Researcher: The target is a NUDIX hydrolase from Microbacterium. The site is an exposed strand and a neighbouring helix, with the loops around them.

The target sequence, possibly just one domain, is MANGKRVLAAGGVVWRREADEIELLLVHRKKFRDVSFPKGKLDPGETYAEAAVREIEEETGIRAHLGPSLGTVKYHLPSGRHKVVQYWSVAASPEAIAASTFSPNKEIEALEWVALDDARHRLSYPIDLEVLAAFEQLVDAGGLETFPVVLMRHAKADSAPVDSERPLSRRGREQAAANVGTLSAFGVRRILASTALRCQQTVAPLADALGRRVHLSDEISQDAFERGEDDVQAVVSRRVAKRKPAVICSHAPVLMGLMEALADATGTTAASELRAAASLRPGSFTVVHVRPGGRILAIETHTPYDERRPA

The starting minibinder is MIDLEFYYYFGGRLILKMIEKYSKDKKFLEKILKKLKEFLKYNPENKESIEKLIKKVEEFLKKL

Co-folded model of the target and the binder:
């Protein structure tokens, strides 16, 4: 029968480094007397990434950004309802911990920082152990301390007599607005865009929301690419050297070069999955998680406009 | 690059690695055994995977 109604949720494994030890933040729920990772249901129109950051703050008081994905878990609740939960690794800075205003409430009775090696004894559910195992795999790969470099294709644009002056379409403006929450969830701080109007317009809602400037680069423009004057390596090398969360908004024919430059600048072998992740639809983006001084650790592609639009 | 592919349904592959890694941790094995048996009751699409995990845990517990 049509009992396919799904419960959509998102959360994270919130971690800190304490005296060279990794500790995880567990939540104790009063009603169920259980111990789990912070997570909660998506609000209407919310992406999983937006929900993860919001629910972590609501349940733990910690404002933090998403690190690498820990994947998606699907299972049935005792009620028979299908549940889908996306998890991320989430670093809790000392500043975020100190700023927390968490107090015990009806849902969350207590918070507990536990050593990584003790977490398997504290968690109540097999599902949380699957997530813990994914987190341990990330730790073994040296993937906790990463910064994101986001590669973004401009949103849908209208035609115009001069290519560089093509503005976003109405749908393109909606795509650009839809990206803000998910980009913010990954902690983007630096915003770079091609000089083309459509790229500038694609990142403008994010720039406005963050109160940050857009740094224009002709080195990643369609026009520069067509003249053979693009310089994706210089742009990417600077981002890798800075080790700060950034988004680079460019064009379909330039994105492959940007990804290859990112692989080169990080000493990463450009594999088919990296090349596939550079093939983006309008308004979509790939978050590339990079180890400082090291290689590309993980990638994830997002299309918030489509994600917000339930089937 | 890390391959963090999960099953769309609980498949238990990563938990199996954890059970094997901590096969001498009696407290953990006893706890997970109880929870896996409870979980089995309402996850028929994962029955085969959950039963394999239960058998593995029981094998390790016998050795302790």
């Amino acid at each position: 029968m049509a009992n396919g109604k799904r419960v959509l949720a998102a959360g994270g494994v919130v971690w800190r480094r304490e005296a060279d030890e990794i500790e995880l933040l567990l939540v104790h729920r009063k009603k169920f007397r259980d111990v789990s990772f912070p997570k909660g249901k998506l609000d209407p129109g919310e992406t999983y990434a937006e929900a993860a950051v919001r629910e972590i703050e609501e349940e733990t008081g910690i404002r933090a950004h998403l690190g690498p994905s820990l994947g998606t878990v699907k299972y049935h609740l005792p009620s028979g309802r299908h549940k889908v939960v996306q998890y991320w690794s989430v670093a809790a800075s000392p500043e975020a911990i100190a700023a927390s205003t968490f107090s015990p409430n009806k849902e969350i009775e207590a918070l507990e920082w536990v050593a990584l090696d003790d977490a398997r004894h504290r968690l109540s559910y097999p599902i949380d152990l699957e997530v813990l195992a994914a987190f341990e795999q990330l730790v073994d790969a040296g993937g906790l301390e990463t910064f994101p470099v986001v590669l973004m294709r401009h949103a849908k644009a209208d035609s115009a007599p001069v290519d560089s002056e093509r503005p976003l379409s109405r749908r393109g403006r909606e795509q650009a607005a839809a990206n803000v929450g998910t980009l913010s969830a990954f902690g983007v701080r630096r915003i770079l865009a091609s000089t083309a109007l459509r790229c500038q317009q694609t990142v403008a809602p994010l720039a406005d929301a963050l109160g940050r400037r857009v740094h224009l680069s002709d080195e990643i423009s369609q026009d520069a690419f067509e003249r053979g004057e693009d310089d994706v390596q210089a742009v990417v090398s600077r981002r890798v050297a800075k080790r700060k969360p950034a988004v680079i908004c460019s064009h379909a024919p330039v994105l492959m070069g940007l990804m290859e430059a990112l692989a080169d600048a990080t000493g990463t072998t450009a594999a088919s999955e990296l090349r596939a992740a550079a093939s983006l639809r309008p308004g979509s983006f790939t978050v590339v998680h990079v180890r400082p001084g090291g290689r590309i650790l993980a990638i994830e592609t997002h299309t918030p406009y489509d994600e917000r639009r339930p089937a | 690059m890390i391959d963090l592919e999960f099953y769309y349904y609980f498949g238990g592959r990563l938990i199996l690695k954890m059970i094997e890694k901590y096969s001498k941790d009696k407290k953990f094995l006893e706890k997970i055994l109880k929870k896996l048996k409870e979980f089995l009751k309402y996850n028929p699409e994962n029955k085969e995977s959950i039963e394999k995990l239960i058998k593995k845990v029981e094998e390790f517990l016998k050795k302790l």

Modeller: Every structure and binding effect here is a prediction, and none of these binders has been made or assayed. Each mutant is compared with the reference, the best design so far, beginning with that starting sequence.

Researcher: What does Phe6Tyr + Tyr8Lys + Ile15Leu do to the binder?

Modeller: Predicted binding is much weaker, and the binder sits differently. Its strand residue Tyr8 makes a backbone hydrogen bond with target Lys74, whereas Lys8 finds no lasting partner. Loop residue 6 moves from grazing target Gly71 and Thr72 to resting on Pro78 and Tyr125. In the first helix, position 15 keeps target Pro126 but loses Leu129 and Glu130. No single substitution can be blamed.

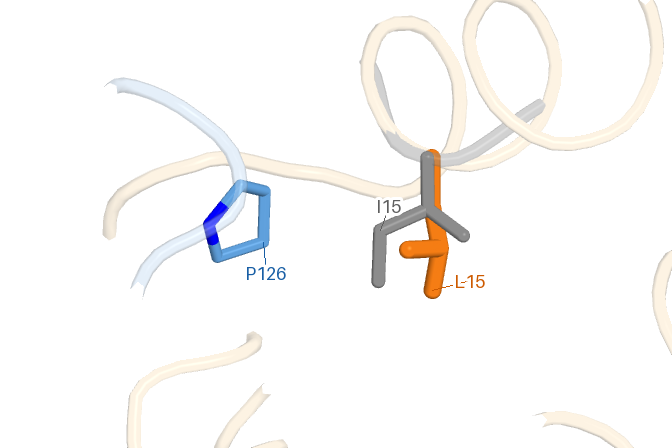
Ile15Leu near target Pro126, with the old side chain gray, the new one orange and the target blue. Here and below, any dashes link polar atoms that lie close in one sampled model; only those that persist from model to model count as bonds in the text.

Researcher: And Leu14Pro + Met18Leu, in the first helix?

Modeller: The calculation strongly disfavors it and finds no reliable placement. In the reference, Leu14 lies against target Glu130 and Ala134, and Met18 against Leu129, Leu132 and Ala133. Proline may disturb the helix, and branched leucine may fit less well than flexible methionine, but these effects cannot be separated.

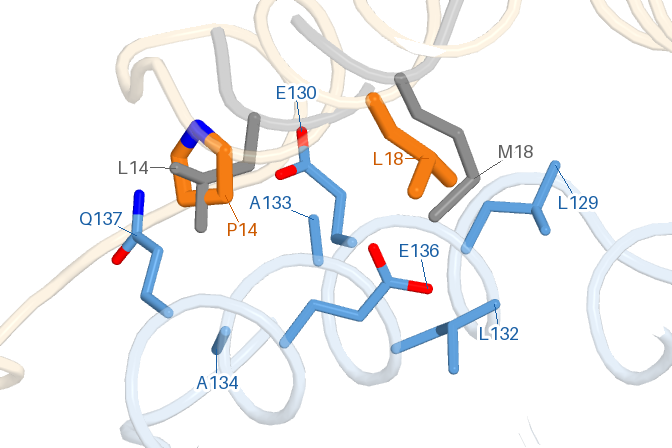
Leu14Pro and Met18Leu with the target stretch from Leu129 to Gln137.

Researcher: What about Met1Tyr + Ile2Leu + Asp3Asn, at the binder's N-terminus?

Modeller: That is expected to hurt badly, and the binder's position becomes uncertain. Met1 originally nestles among target Leu274, Ile296, Leu297 and Ile299. Ile2 touches Leu138, Ala141 and Leu297, with a backbone bond to the last, while Asp3 has no regular partner. This hydrophobic patch may be sensitive to side-chain shape.

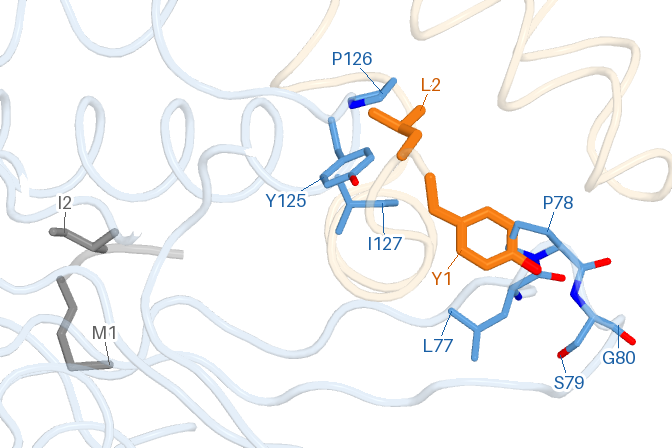
Met1Tyr and Ile2Leu in an overlay, with target Leu77 to Gly80 and Tyr125 to Ile127.

Researcher: How does Ile32Gly + Phe39Ile fare, in the second helix?

Modeller: Predicted binding is far weaker, with no dependable binding arrangement. In the reference, Ile32 covers target Pro126 and Leu129, and Phe39 covers Tyr75, Pro126 and Ile127. Glycine removes a hydrophobic side chain and tends to loosen helices, making it a plausible but unisolated cause.

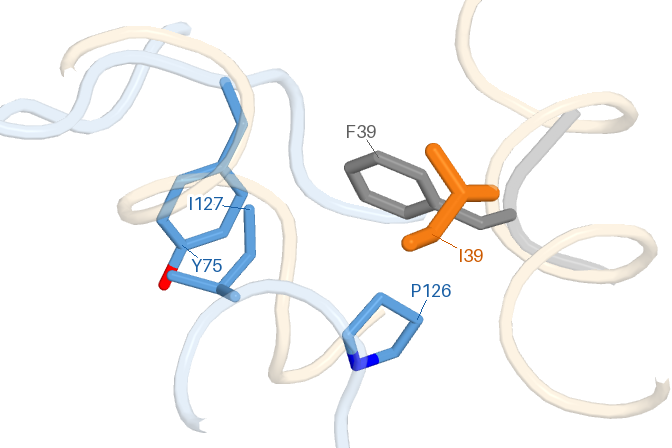
Phe39Ile in an overlay with target Tyr75, Pro126 and Ile127.

Researcher: What does Lys35Gln do in the same helix?

Modeller: It is expected to help, and this mutant becomes the reference. Lys35 only leans on target Pro126. Gln35 keeps that contact and hydrogen-bonds to the backbone of Leu123 and Ser124, so its neutral amide seems well matched to this loop's exposed peptide groups.

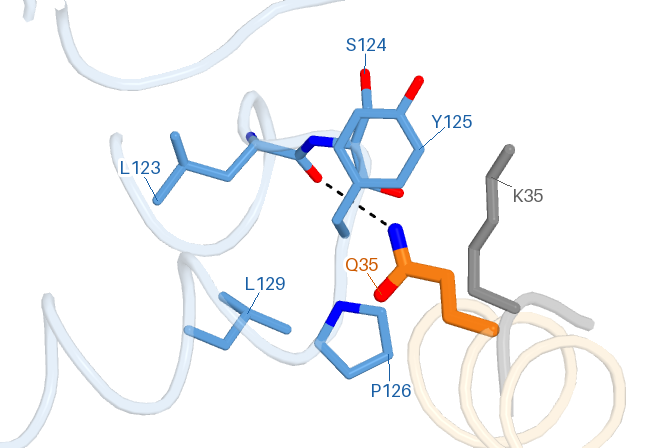
Lys35Gln beside target Leu123 to Pro126 and Leu129.

Researcher: And Tyr7Glu + Ile15Leu?

Modeller: The calculation favors the pair, and both carry forward. On the binder's strand, Tyr7 touches target Thr72 and hydrogen-bonds to Glu130. Glu7 instead lies against Thr72 and Lys74, whose positive charge may suit it. Leu15 retains the contact with Leu129 and the backbone bond to Glu130. Credit cannot be divided, but Ile15Leu is evidently acceptable in this setting.

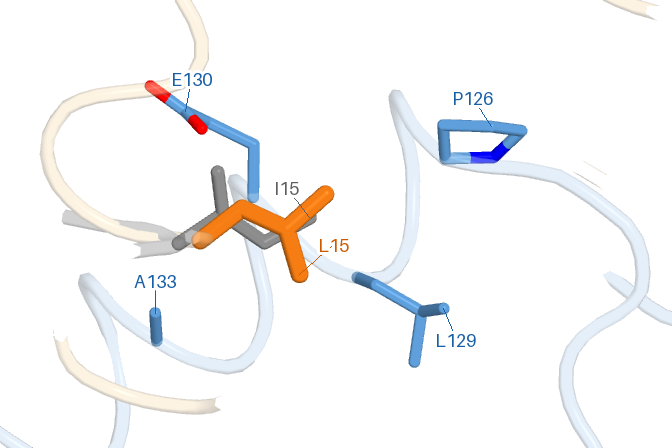
Ile15Leu with target Pro126, Leu129, Glu130 and Ala133.

Researcher: What happens with Ile2Val + Tyr8Lys?

Modeller: Predicted binding is about the same, so the reference stays. Val2 keeps its packing and backbone bond with target Leu297 but loses Ala141. Lys8 only brushes target Lys74, giving up tyrosine's hydrogen bonds to that residue and Glu130. These losses do not explain the even result, though Tyr8 appears replaceable.

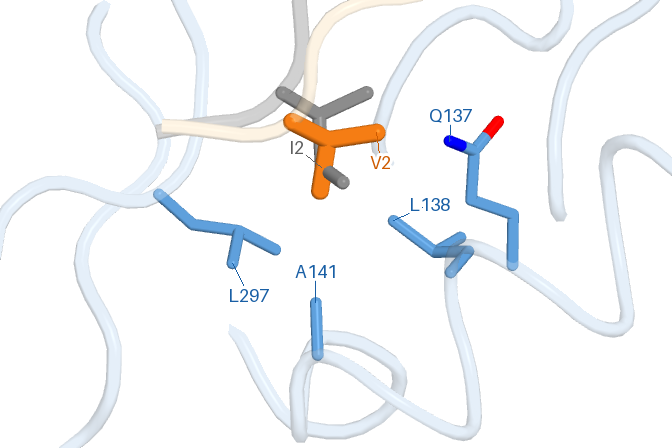
Ile2Val near target Gln137, Leu138, Ala141 and Leu297.

Researcher: How about Leu14Ala + Asn43His?

Modeller: The calculation has no real preference, and neither is kept. Position 14 trades packing on target Glu130 and Ala134 for contact with Ala133 and a backbone bond to Glu130. In the loop after the second helix, Asn43 bonds to the backbone of target His76, whereas His43 merely skims that region. New contacts, including a salt bridge from binder Lys21 to target Asp140, may compensate.

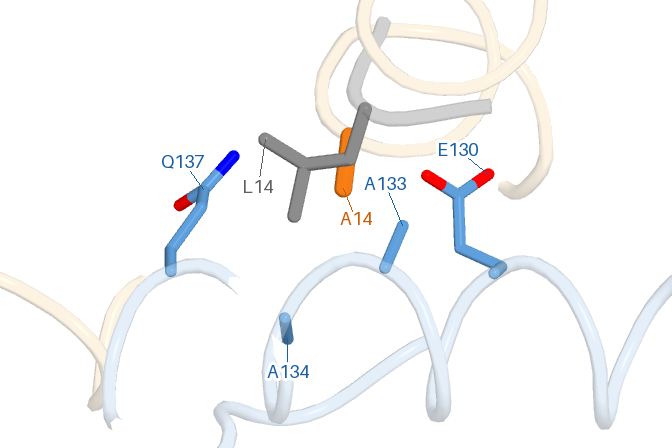
Leu14Ala with target Glu130, Ala133, Ala134 and Gln137.

Researcher: And Phe10Asn + Asn43His?

Modeller: Little change is predicted, leaving the reference in place. Phe10, just past the binder's strand, makes a backbone bond to target Lys74 and rests on Pro126, Ile127 and Glu130. Asn10 holds none of these. Here His43 preserves the bond to target His76 and touches Tyr75. The contacts do not account for so small an effect.

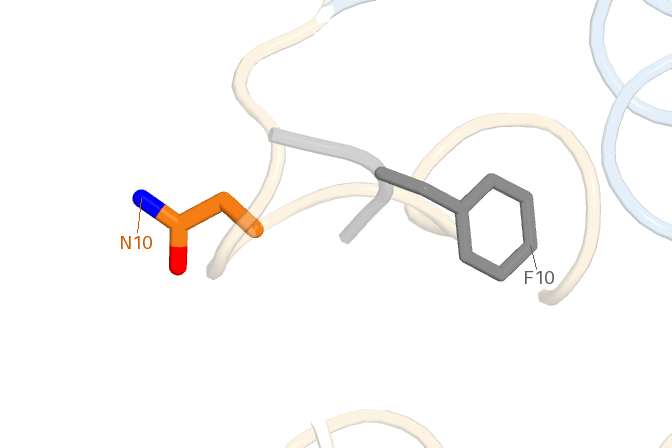
Phe10Asn in an overlay, with no target residue near enough to draw.

Researcher: What about Tyr42Thr, late in the second helix?

Modeller: It is expected neither to help nor to hurt, and is not adopted. The tyrosine lies on target Leu77 and Pro78, while the shorter threonine hardly reaches Pro78. Binder Gly11 and Gly12 gain backbone bonds to target Glu130, perhaps offsetting the loss.

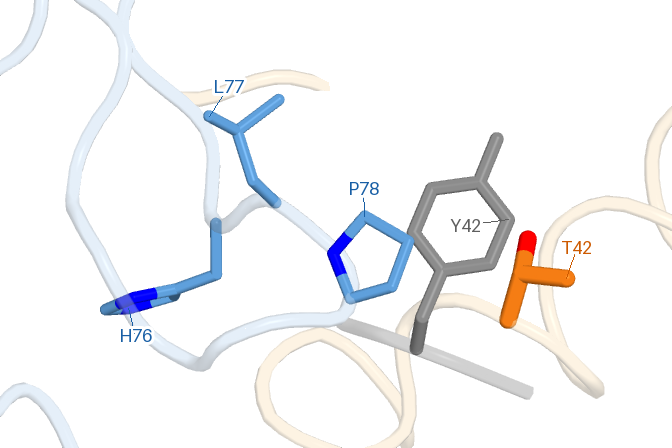
Tyr42Thr beside target His76, Leu77 and Pro78.

Researcher: What does Phe6Ser + Tyr8Arg + Phe39Ile give?

Modeller: Predicted binding is stronger, making this the new reference. Phe6 scarcely meets target Thr72, but Ser6 pairs with it backbone to backbone. Arg8 keeps the backbone bond to Lys74, adds bonds to the Thr72 and Leu70 backbones, and lies on Val73. It also turns the hydrogen bond with Glu130 into a salt bridge. Ile39 retains target Pro126 and Ile127 but loses Tyr75. Longer strand pairing and matched charges plausibly explain the gain, although no substitution is isolated.

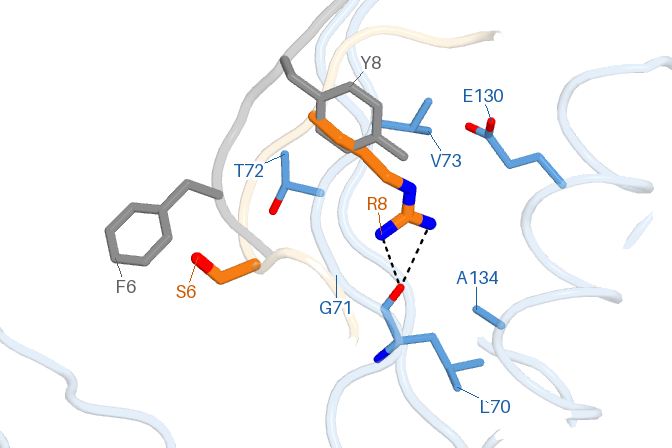
Phe6Ser and Tyr8Arg with target Leu70 to Val73, Glu130 and Ala134.

Researcher: How does Leu14Asn + Tyr42Leu compare?

Modeller: It is disfavored by the calculation and set aside. Leu14 rests on target Ala134 and Gln137, while Asn14 touches Ala133 and Ala134 and hydrogen-bonds to Gln137. Leu42 keeps target Pro78 but loses His76 and Leu77. Smaller residues were tolerated at both positions in earlier mutants, so lost bulk alone is an incomplete explanation.

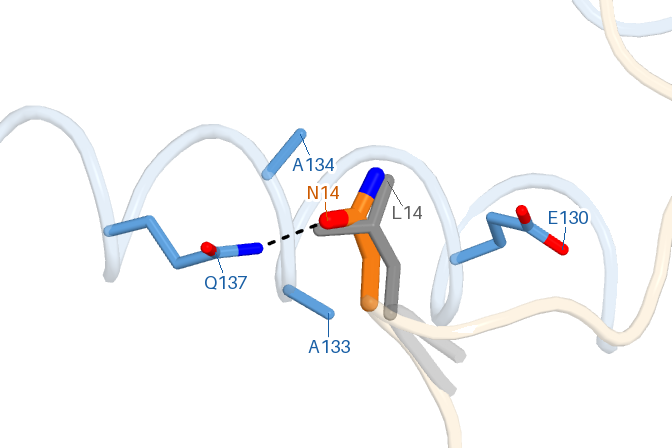
Leu14Asn near target Glu130, Ala133, Ala134 and Gln137.

Researcher: And Gly11Asn + Phe28Arg + Tyr42Arg?

Modeller: This is expected to hurt greatly, and the binder shifts. Loop residue 11 loses its backbone bond to target Glu130. In the second helix, Phe28 lies on target Arg120 and Leu129, but Arg28 instead bonds to Tyr125 and the backbone of target Phe32 and Arg33. Position 42 leaves target His76 to Pro78 for a salt bridge with Glu130, and binder Arg8 loses its pairing with Lys74. A positive charge may be unwelcome beside Arg120, though any of the three could contribute.

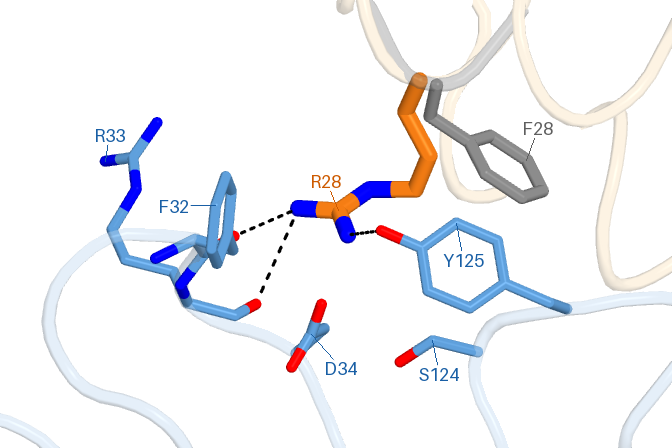
Phe28Arg in an overlay with target Phe32, Arg33, Asp34, Ser124 and Tyr125.

Researcher: What about Tyr9Asp, on the binder's strand?

Modeller: Predicted binding is essentially unchanged, so Tyr9 remains. Packing against target Lys74 gives way to a salt bridge with it. An exposed charge pair competes with water and may be worth no more than the ring contact it replaces.

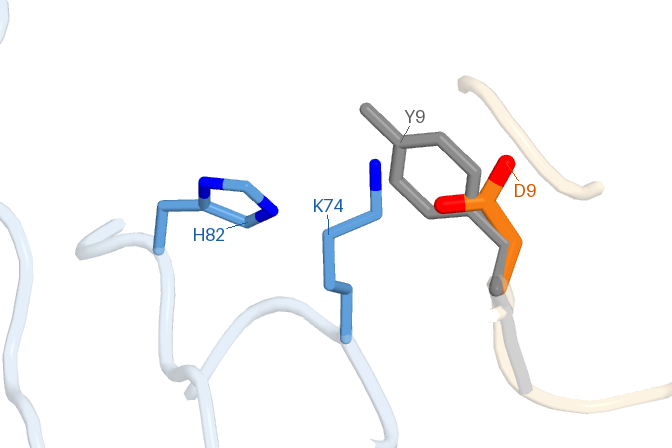
Tyr9Asp with target Lys74 and His82.

Researcher: What does Lys21Arg + Ile39Leu do?

Modeller: Predicted binding is weaker, and the reference stands. In the first helix, Arg21 keeps lysine's salt bridge to target Glu136 and adds one to Asp140. Leu39 holds target Pro126 but loses Ile127, which both phenylalanine and isoleucine reach. That lost packing may outweigh the added charge pair.

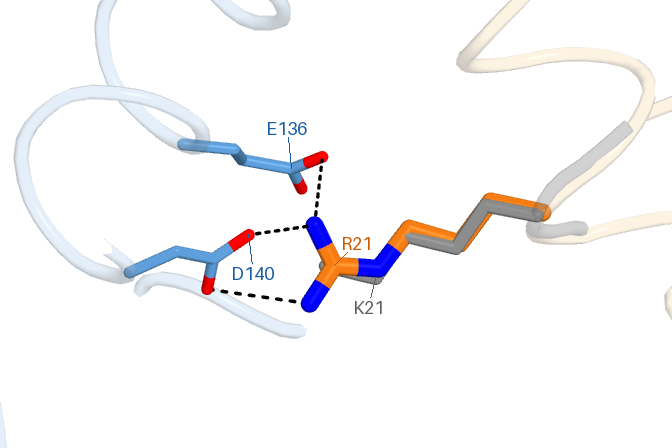
Lys21Arg beside target Glu136 and Asp140.

Researcher: And Tyr22Asp, in the first helix?

Modeller: It is expected to hurt, so Tyr22 stays. The tyrosine spans target Arg120 and Glu136, hydrogen-bonding to the latter. Asp22 forms a salt bridge with Arg120 and bonds to His121, but abandons Glu136, while binder Lys27 and Lys31 lose their hold on His121. The long ring seems to serve this spot better than a short acid.

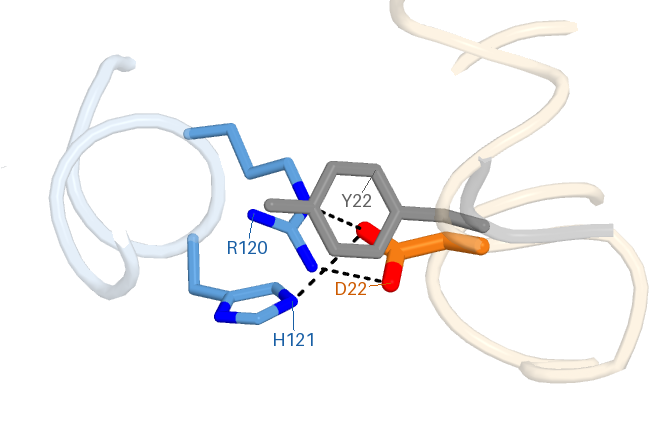
Tyr22Asp in an overlay with target Arg120 and His121.

Researcher: Which design comes out best overall?

Modeller: The one carrying Phe6Ser + Tyr7Glu + Tyr8Arg + Ile15Leu + Lys35Gln + Phe39Ile. Its predicted binding is much stronger than the starting design's, and its interface is modelled with confidence.

Its sequence is MIDLESERYFGGRLLLKMIEKYSKDKKFLEKILKQLKEILKYNPENKESIEKLIKKVEEFLKKL

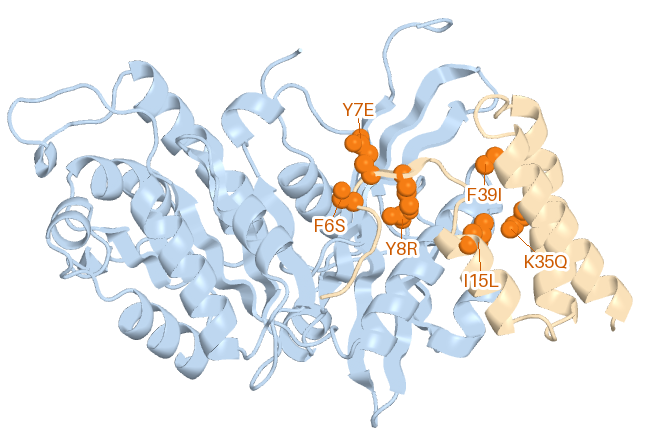
The final complex, with the target pale blue, the binder pale orange and the substituted side chains as orange spheres.

Researcher: What does this target want from a binder?

Modeller: The predictions favor backbone pairing with target Thr72 and Lys74, with binder Glu7 beside Lys74 and Arg8 reaching Glu130. They favor hydrophobic side chains at binder positions 15, 18, 28, 32 and 39, covering the target surface from Pro126 to Ala133, and Met1 and Ile2 at the patch around target Leu297. Most of that evidence comes from combined substitutions. The clearest individual preferences are glutamine at 35, bonding to the target's loop backbone, and tyrosine at 22, spanning target Arg120 and Glu136. Binder positions 9, 10, 42 and 43 appear to allow some variation.

The calculation disfavors mutants that put proline or glycine into the binder's helical contacts, arginine at 28, or a bulky ring at its N-terminus, although each came with other changes. It also gives no reason to trade established packing for an extra salt bridge.